# Side-chain substitutions in a minibinder against a DUF222 protein

The target was a bacterial DUF222 domain-containing protein.

Target sequence: MDEAAYRQSSTLTNPAPCVFARAILARCVQCELAEKHALAERELIACTRPTARINCATLAALLYERATFALRLPRPGEALPHAKVMKLHCGGLLALQQILAAPVAAVHRLIAQRHAQDASLADLPWDKIVAGIAQWQPLRRPRPAPAQNKQCPMP

Starting binder sequence: MIEELERFLRENVSNLKRLSPREREKFAKLFRKFLKESNDEDMEDVINSLKDLAKMTSGEISRFEAIADEYFDEMQ

Predicted complex (target, then binder):
Amino acid sequence: MDEAAYRQSSTLTNPAPCVFARAILARCVQCELAEKHALAERELIACTRPTARINCATLAALLYERATFALRLPRPGEALPHAKVMKLHCGGLLALQQILAAPVAAVHRLIAQRHAQDASLADLPWDKIVAGIAQWQPLRRPRPAPAQNKQCPMP
Amino acid sequence: MIEELERFLRENVSNLKRLSPREREKFAKLFRKFLKESNDEDMEDVINSLKDLAKMTSGEISRFEAIADEYFDEMQ
Repeated sequence: MDEAAYRQSSTLTNPAPCVFARAILARCVQCELAEKHALAERELIACTRPTARINCATLAALLYERATFALRLPRPGEALPHAKVMKLHCGGLLALQQILAAPVAAVHRLIAQRHAQDASLADLPWDKIVAGIAQWQPLRRPRPAPAQNKQCPMP
Repeated sequence: MIEELERFLRENVSNLKRLSPREREKFAKLFRKFLKESNDEDMEDVINSLKDLAKMTSGEISRFEAIADEYFDEMQ
């Protein structure tokens, strides 16, 4: 399937895609407003509340623009590599969870908690969030090899 | 119409003066579609989004538009 046909198919089957779908599919965060749809061999995450999705789009825009220098993000119009999307979304949302002292990394709840304090997402401590974005790594890194038993994962 | 949304914006988000008239018209079109559903949670989401946008740079607002653009394409 070429990319034009793929994009058209995705639009037809998920008209309100979750802004943080990749982070939810990777299970680094969750959201009570998310609906998972298994279509053919794909997993799609839709947002069940379009007005809440606007706030997610706001947060994603801030994450991207405030982390541009730290992650050397591409120019407008260029595709963002998957690994950098994961740092922005997972690293950024987990840093936000820590800042808000929230027990669960639930996207909608984090945003709602911030807004209930009558406080803007734009005024978050972005230096701490950007540090969390830069430091975040996926968990599947092999360890350097000091002769460990590979047949017995951690108990 | 547009006048109703502009009155709503004026009453609830005074700092939107930073947006150009074109940007304000785009946001008015977007939020008019959501405000017609008229429940308290939707209204709180819209008000909070406008308060955040009023504190964002033009580059951040452009990024927001790109991320939210799928709503615009579908709703036309």

All structures and binding effects here were computed rather than measured, and may be mistaken.

## The middle of the interface

The first step, Glu60Leu, was predicted to place the binder far below the starting design, which remained the baseline. Glu60, on binder helix 4, had rested against target Leu62, Glu65 and Arg66 and formed a salt bridge with that arginine. Leucine offers a nonpolar surface but no charge, so the missing ion pair was a plausible cause. The variant could not be positioned reliably, leaving its contacts unknown.

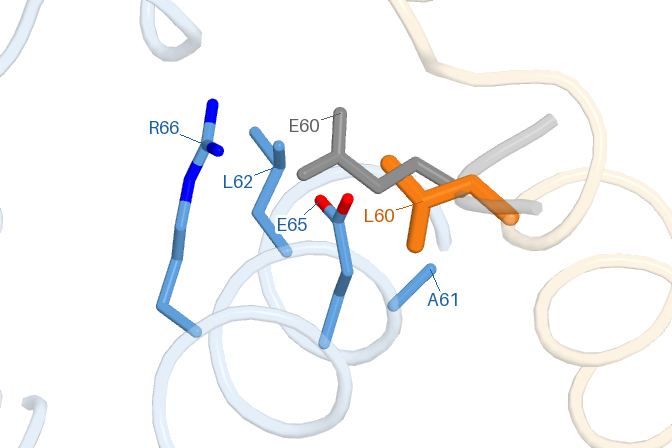
Glu60Leu, with the old side chain in gray, the new one in orange, and target Ala61, Leu62, Glu65 and Arg66 in blue. The close-ups each come from a single predicted structure, whose polar contacts are dashed; only those that persist from model to model count as bonds in the text.

With Asp52Asn, on binder helix 3, the complex was expected to be more stable. Like aspartate, asparagine touched target Thr58 and Leu121 and hydrogen-bonded to His115 and the Leu121 backbone, although a bond to Ser120 disappeared. Among other shifts, the backbone of binder Asp45 gained a hydrogen bond to target Asn55. This stretch of the target also carried Asp118 and Asp123, so a neutral amide may have suited it better than another negative charge. Asp52Asn joined the baseline.

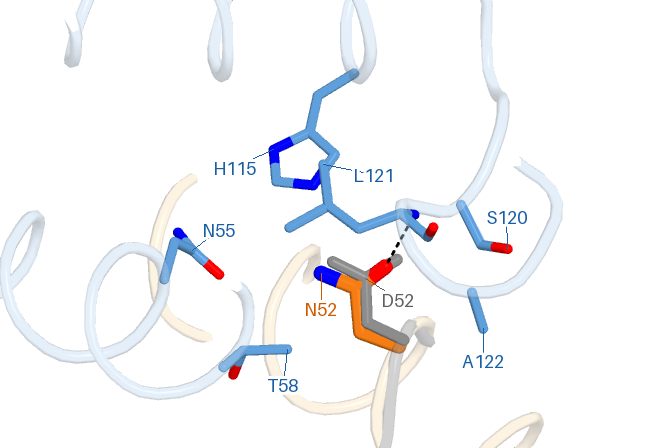
Asp52Asn beside target Asn55, Thr58, His115, Ser120 and Leu121.

## The end of helix 4 and the periphery

The predicted outcome of Tyr71Ile was a loss of affinity, and it was not kept. The tyrosine had lain against target Pro17, Cys18 and Val19. Isoleucine retained a backbone hydrogen bond to target Arg53 and also leaned on that residue, but no longer reached Cys18. A short, branched side chain probably covered this target loop less well than a broad ring.

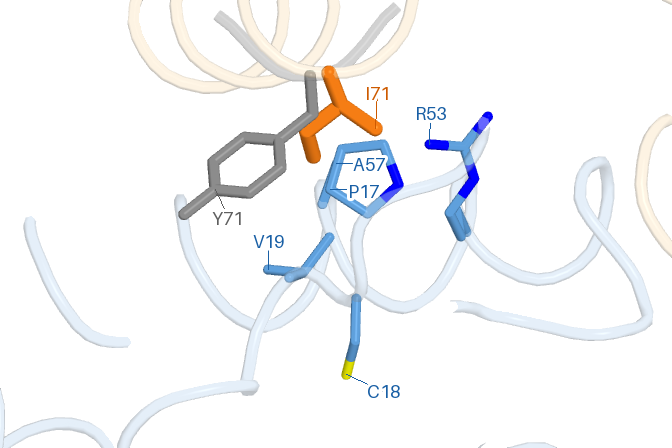
Tyr71Ile beside target Pro17, Cys18, Val19, Arg53 and Ala57.

Met1Ser was judged neutral for predicted binding, and the baseline kept methionine. Neither residue at the binder's amino terminus made a lasting contact with the target. Binder Arg63 lost its contact with target Pro76, at no evident cost.

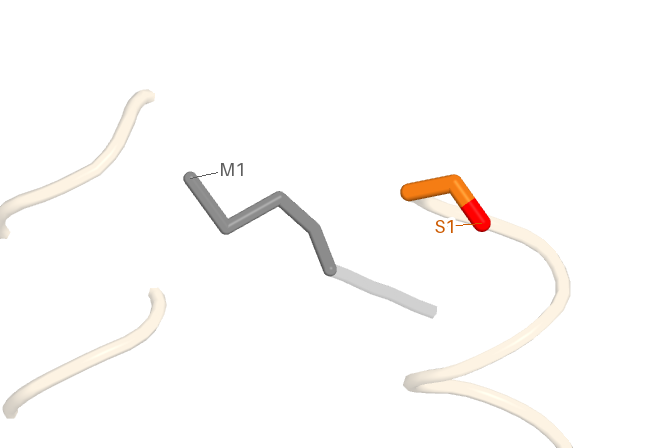
Met1Ser, with the old binder laid onto the new pose and no target residue near enough to draw.

Upon Asp40Glu, the modelled complex formed about as readily as before. This helix 3 substitution lengthened the side chain while preserving its charge, and neither version engaged the target steadily. Neighbouring Glu41 stopped packing against target Arg49 without apparent consequence. Asp40 stayed.

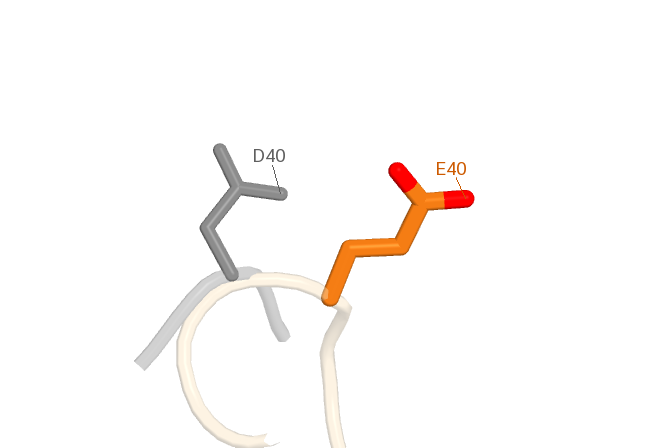
Asp40Glu, with no target residue close enough to appear.

## Around target Ile54 and the binder's loops

The prediction for Ser49Thr put it far below the baseline, and serine was retained. Ser49, on helix 3, had sat against target Ile54 while its backbone hydrogen-bonded to target Asn55. Threonine adds a methyl group close to the backbone, which might have crowded this spot or strained the helix. No dependable bound arrangement emerged in which to check either idea.

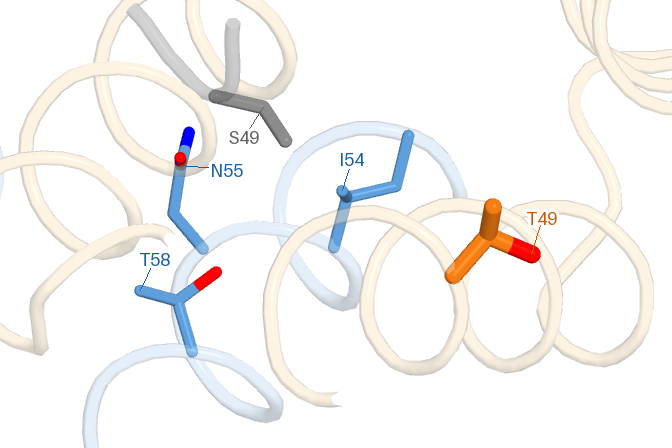
Ser49Thr laid onto the earlier design's pose, beside target Ile54, Asn55 and Thr58.

With Met1Ser and Ser38Gly together, the complex was expected to be much less stable, and both were dropped. Neither original residue had held a steady target contact, and the variant's placement was uncertain, so contacts did not explain the result. Since Met1Ser alone had been neutral, suspicion fell on Ser38Gly. Glycine may have loosened the loop between binder helices 2 and 3.

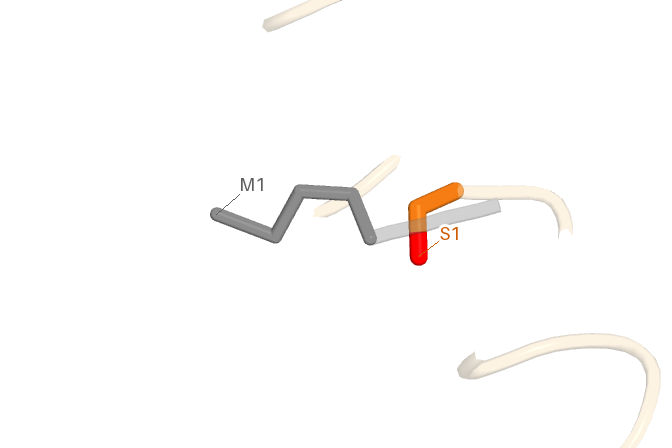
Met1Ser in the double variant, laid onto the earlier design's pose, with no target residue in drawing range.

For Glu74Ser, the prediction was essentially no change in affinity, and glutamate stayed. In this baseline, position 74 in the binder's terminal loop had no persistent partner before or after the substitution. Nearby Tyr71 lost its contacts with target Cys18 and Arg53, and binder Phe72 also lost touch with Arg53, yet these shifts did not register in the outcome.

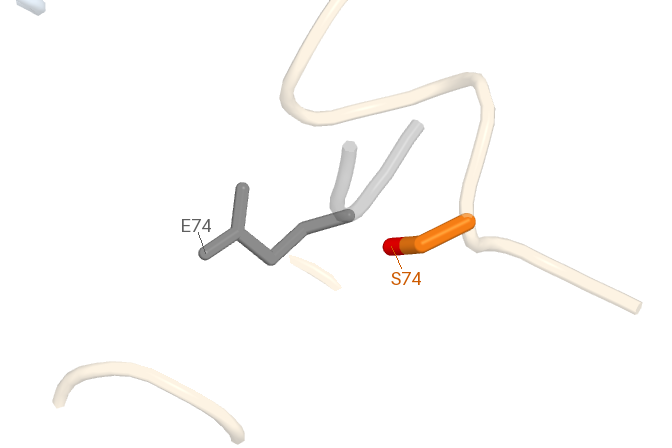
Glu74Ser, with the old binder superimposed on the new pose and no target residue near enough to show.

Phe31Leu was computed to be destabilizing for binding and was set aside. Phe31 had reached from binder helix 2 to target Ile54, whereas leucine made no steady contact. Binder Phe34 also came away from target Pro50 and Thr51, and binder Glu41 lost a salt bridge with target Arg49. Being hydrophobic was apparently not enough here, and the ring's reach may have helped seat the surrounding patch.

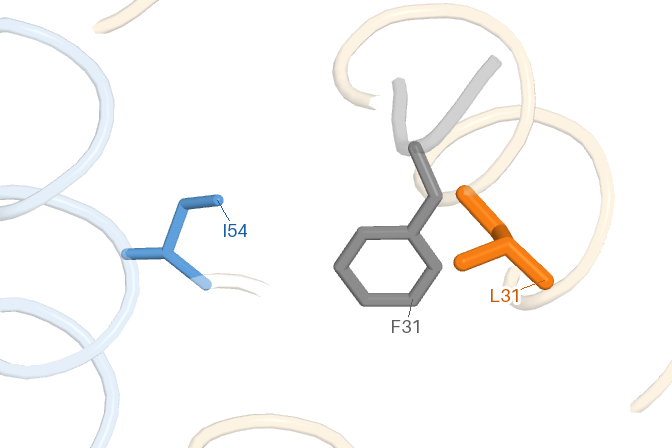
Phe31Leu beside target Ile54.

## Near target Glu65 and Arg53

Upon Ile2Lys and Gly59Ser, the complex was predicted to form more readily. Position 2, on helix 1, had no steady target contact with either side chain. On helix 4, Gly59 had only grazed target Glu65, while serine hydrogen-bonded to it. A hydroxyl is a natural partner for a carboxylate, making this an attractive explanation, but neither substitution was tested alone. Both entered the baseline alongside Asp52Asn.

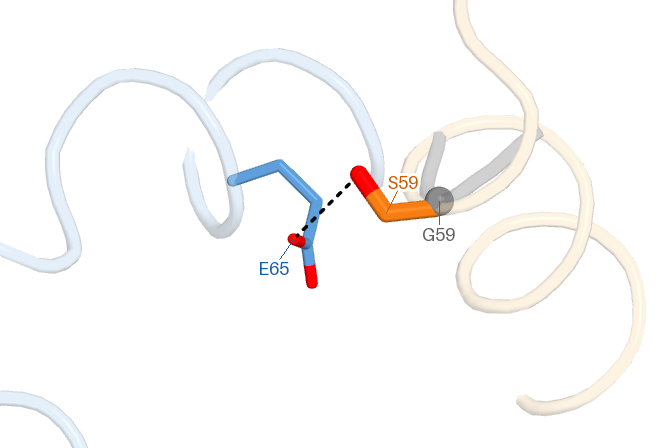
Gly59Ser beside target Glu65.

Tried on this new baseline, Glu74Ser placed below it in predicted binding and was not adopted. Here Glu74 had formed a salt bridge with target Arg53, whereas serine merely brushed target Pro17. The substitution now had an ion pair to remove, which probably explained why it was no longer neutral. A result on one background need not carry over to another.

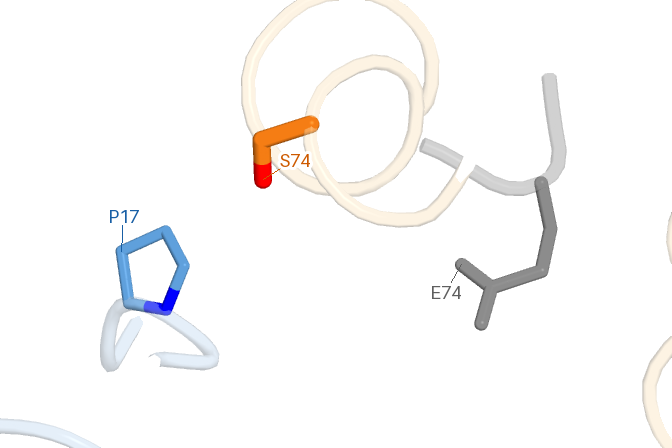
Glu74Ser near target Pro17, with the old binder laid onto the new pose.

## The flanks of the interface

With Phe34Ile and Lys55Tyr, the complex was expected to be far less stable, so the baseline stood. Phe34, on helix 2, had spanned target Pro50, Thr51 and Ile54, of which isoleucine reached only Thr51. Lys55, on helix 3, had paired with target Asp123, while tyrosine lay against target Ser120 instead. The smaller packing surface, the lost salt bridge or both could have been responsible.

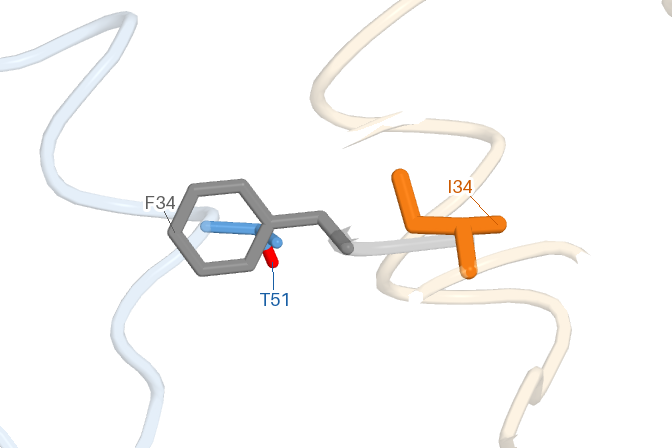
Phe34Ile beside target Thr51, with the old binder superimposed on the new pose.

The step combining Glu44Gln with Glu74Ser gave a predicted loss of affinity, and neither was carried forward. Position 44, on helix 3, had no regular target partner in either form, while Ser74 again gave up the salt bridge to target Arg53. At target Arg49, binder Asp42 gained a salt bridge and binder Glu41 lost its packing. The outcome resembled that of Glu74Ser alone, suggesting that Glu44Gln added little.

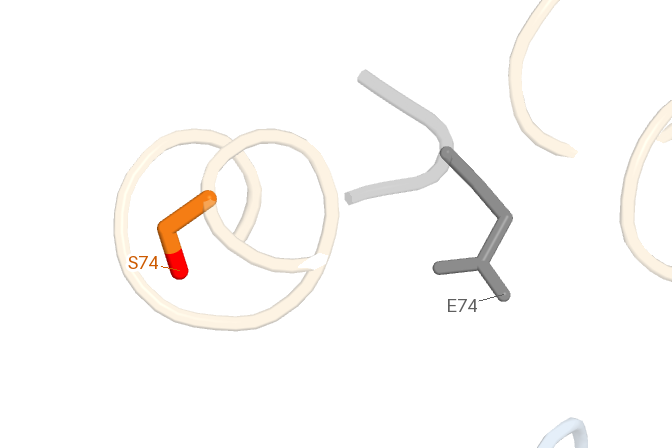
Glu74Ser in the double variant, with the old binder laid onto the new pose and no target residue close enough to draw.

## Helix 4 and its neighbours

Ser49Ala with Tyr71Ile was computed to be strongly destabilizing for binding, and the pair was discarded. Ala49 preserved the backbone hydrogen bond to target Asn55 and touched target Ile54. Ile71 met target Val19 and Arg53 but lost Pro17, Cys18 and the backbone bond to Arg53. Binder Phe72 also lost contact with target Arg53 and Ile54. The losses clustered around position 71, although this step could not separate the two substitutions.

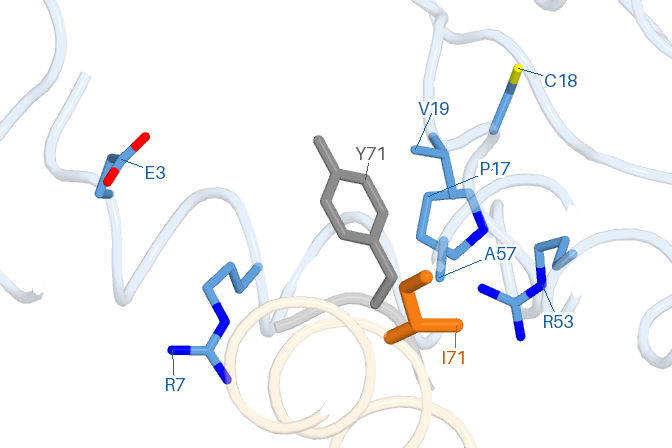
Tyr71Ile in the double variant, with target residues including Pro17, Cys18, Val19 and Arg53.

Upon Tyr71Ile alone, the modelled complex formed much less readily, and tyrosine stayed. Its contacts with target Pro17, Cys18 and Val19 and its backbone bond to Arg53 gave way to glancing touches on Val19, Arg53 and Ala57. This substitution was therefore sufficient for a large predicted loss, leaving the effect of Ser49Ala unresolved. Isoleucine had fared worse on both baselines, supporting the inference that this target loop preferred the larger ring.

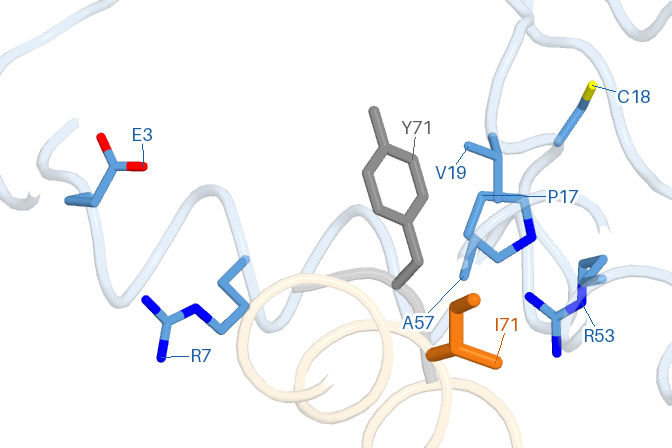
Tyr71Ile alone, with target residues including Pro17, Cys18, Val19, Arg53 and Ala57.

The prediction for Arg63Val with Asp73Ser placed the pair far below the baseline, and neither was kept. Arg63, on helix 4, had stretched along target Ala61, Tyr64 and Glu65, forming a salt bridge with the glutamate. Valine touched target Ala61, Tyr64 and Pro76 but lost Glu65 entirely. Asp73, in the terminal loop, had only skimmed target Thr11 and Pro15, and serine held no steady contact. The lost salt bridge seemed the likelier cause, though neither substitution was isolated.

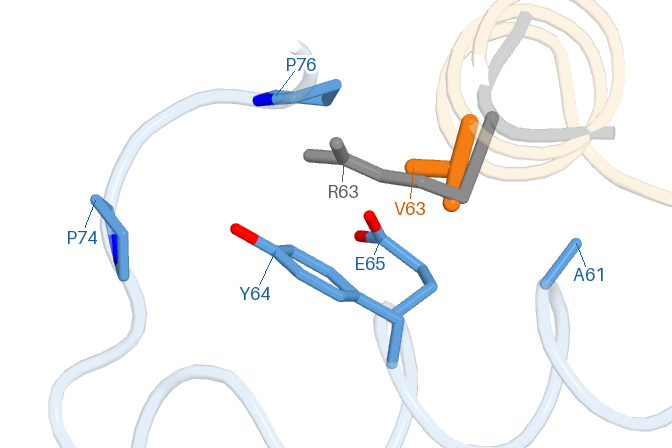
Arg63Val beside target Ala61, Tyr64, Glu65, Pro74 and Pro76.

## The whole interface

The best design carried Ile2Lys, Asp52Asn and Gly59Ser. It was predicted to bind far better than the starting design, with a confidently modelled interface.

Final binder sequence: MKEELERFLRENVSNLKRLSPREREKFAKLFRKFLKESNDEDMEDVINSLKNLAKMTSSEISRFEAIADEYFDEMQ

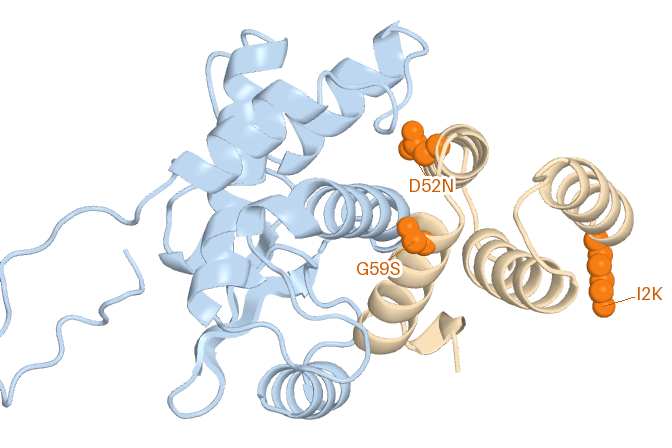
The final complex, with the target in pale blue, the binder in pale orange, and the side chains that differ from the start as orange spheres.

The predictions favored large aromatic side chains on the binder's flanks: Phe31 against target Ile54, Tyr71 against the target loop from Pro17 to Val19, and probably Phe34 across target Pro50, Thr51 and Ile54. Binder Met56, Phe64 and Ile67 supplied further nonpolar packing along the target helix but were never varied.

Among polar positions, they favored a neutral amide over an acid at binder position 52, near target His115 and Leu121. They also favored acidic side chains opposite target arginines, with Glu60 facing Arg66 and, in the final background, Glu74 facing Arg53. Support for binder Arg63 and Ser59 at target Glu65, and for binder Lys55 at target Asp123, was less direct because it came from paired substitutions.

The changes to avoid, by these predictions, were replacing the interface rings with smaller aliphatic side chains, removing the charges from those salt bridges, putting threonine at binder position 49, and probably introducing glycine into the binder loop at position 38.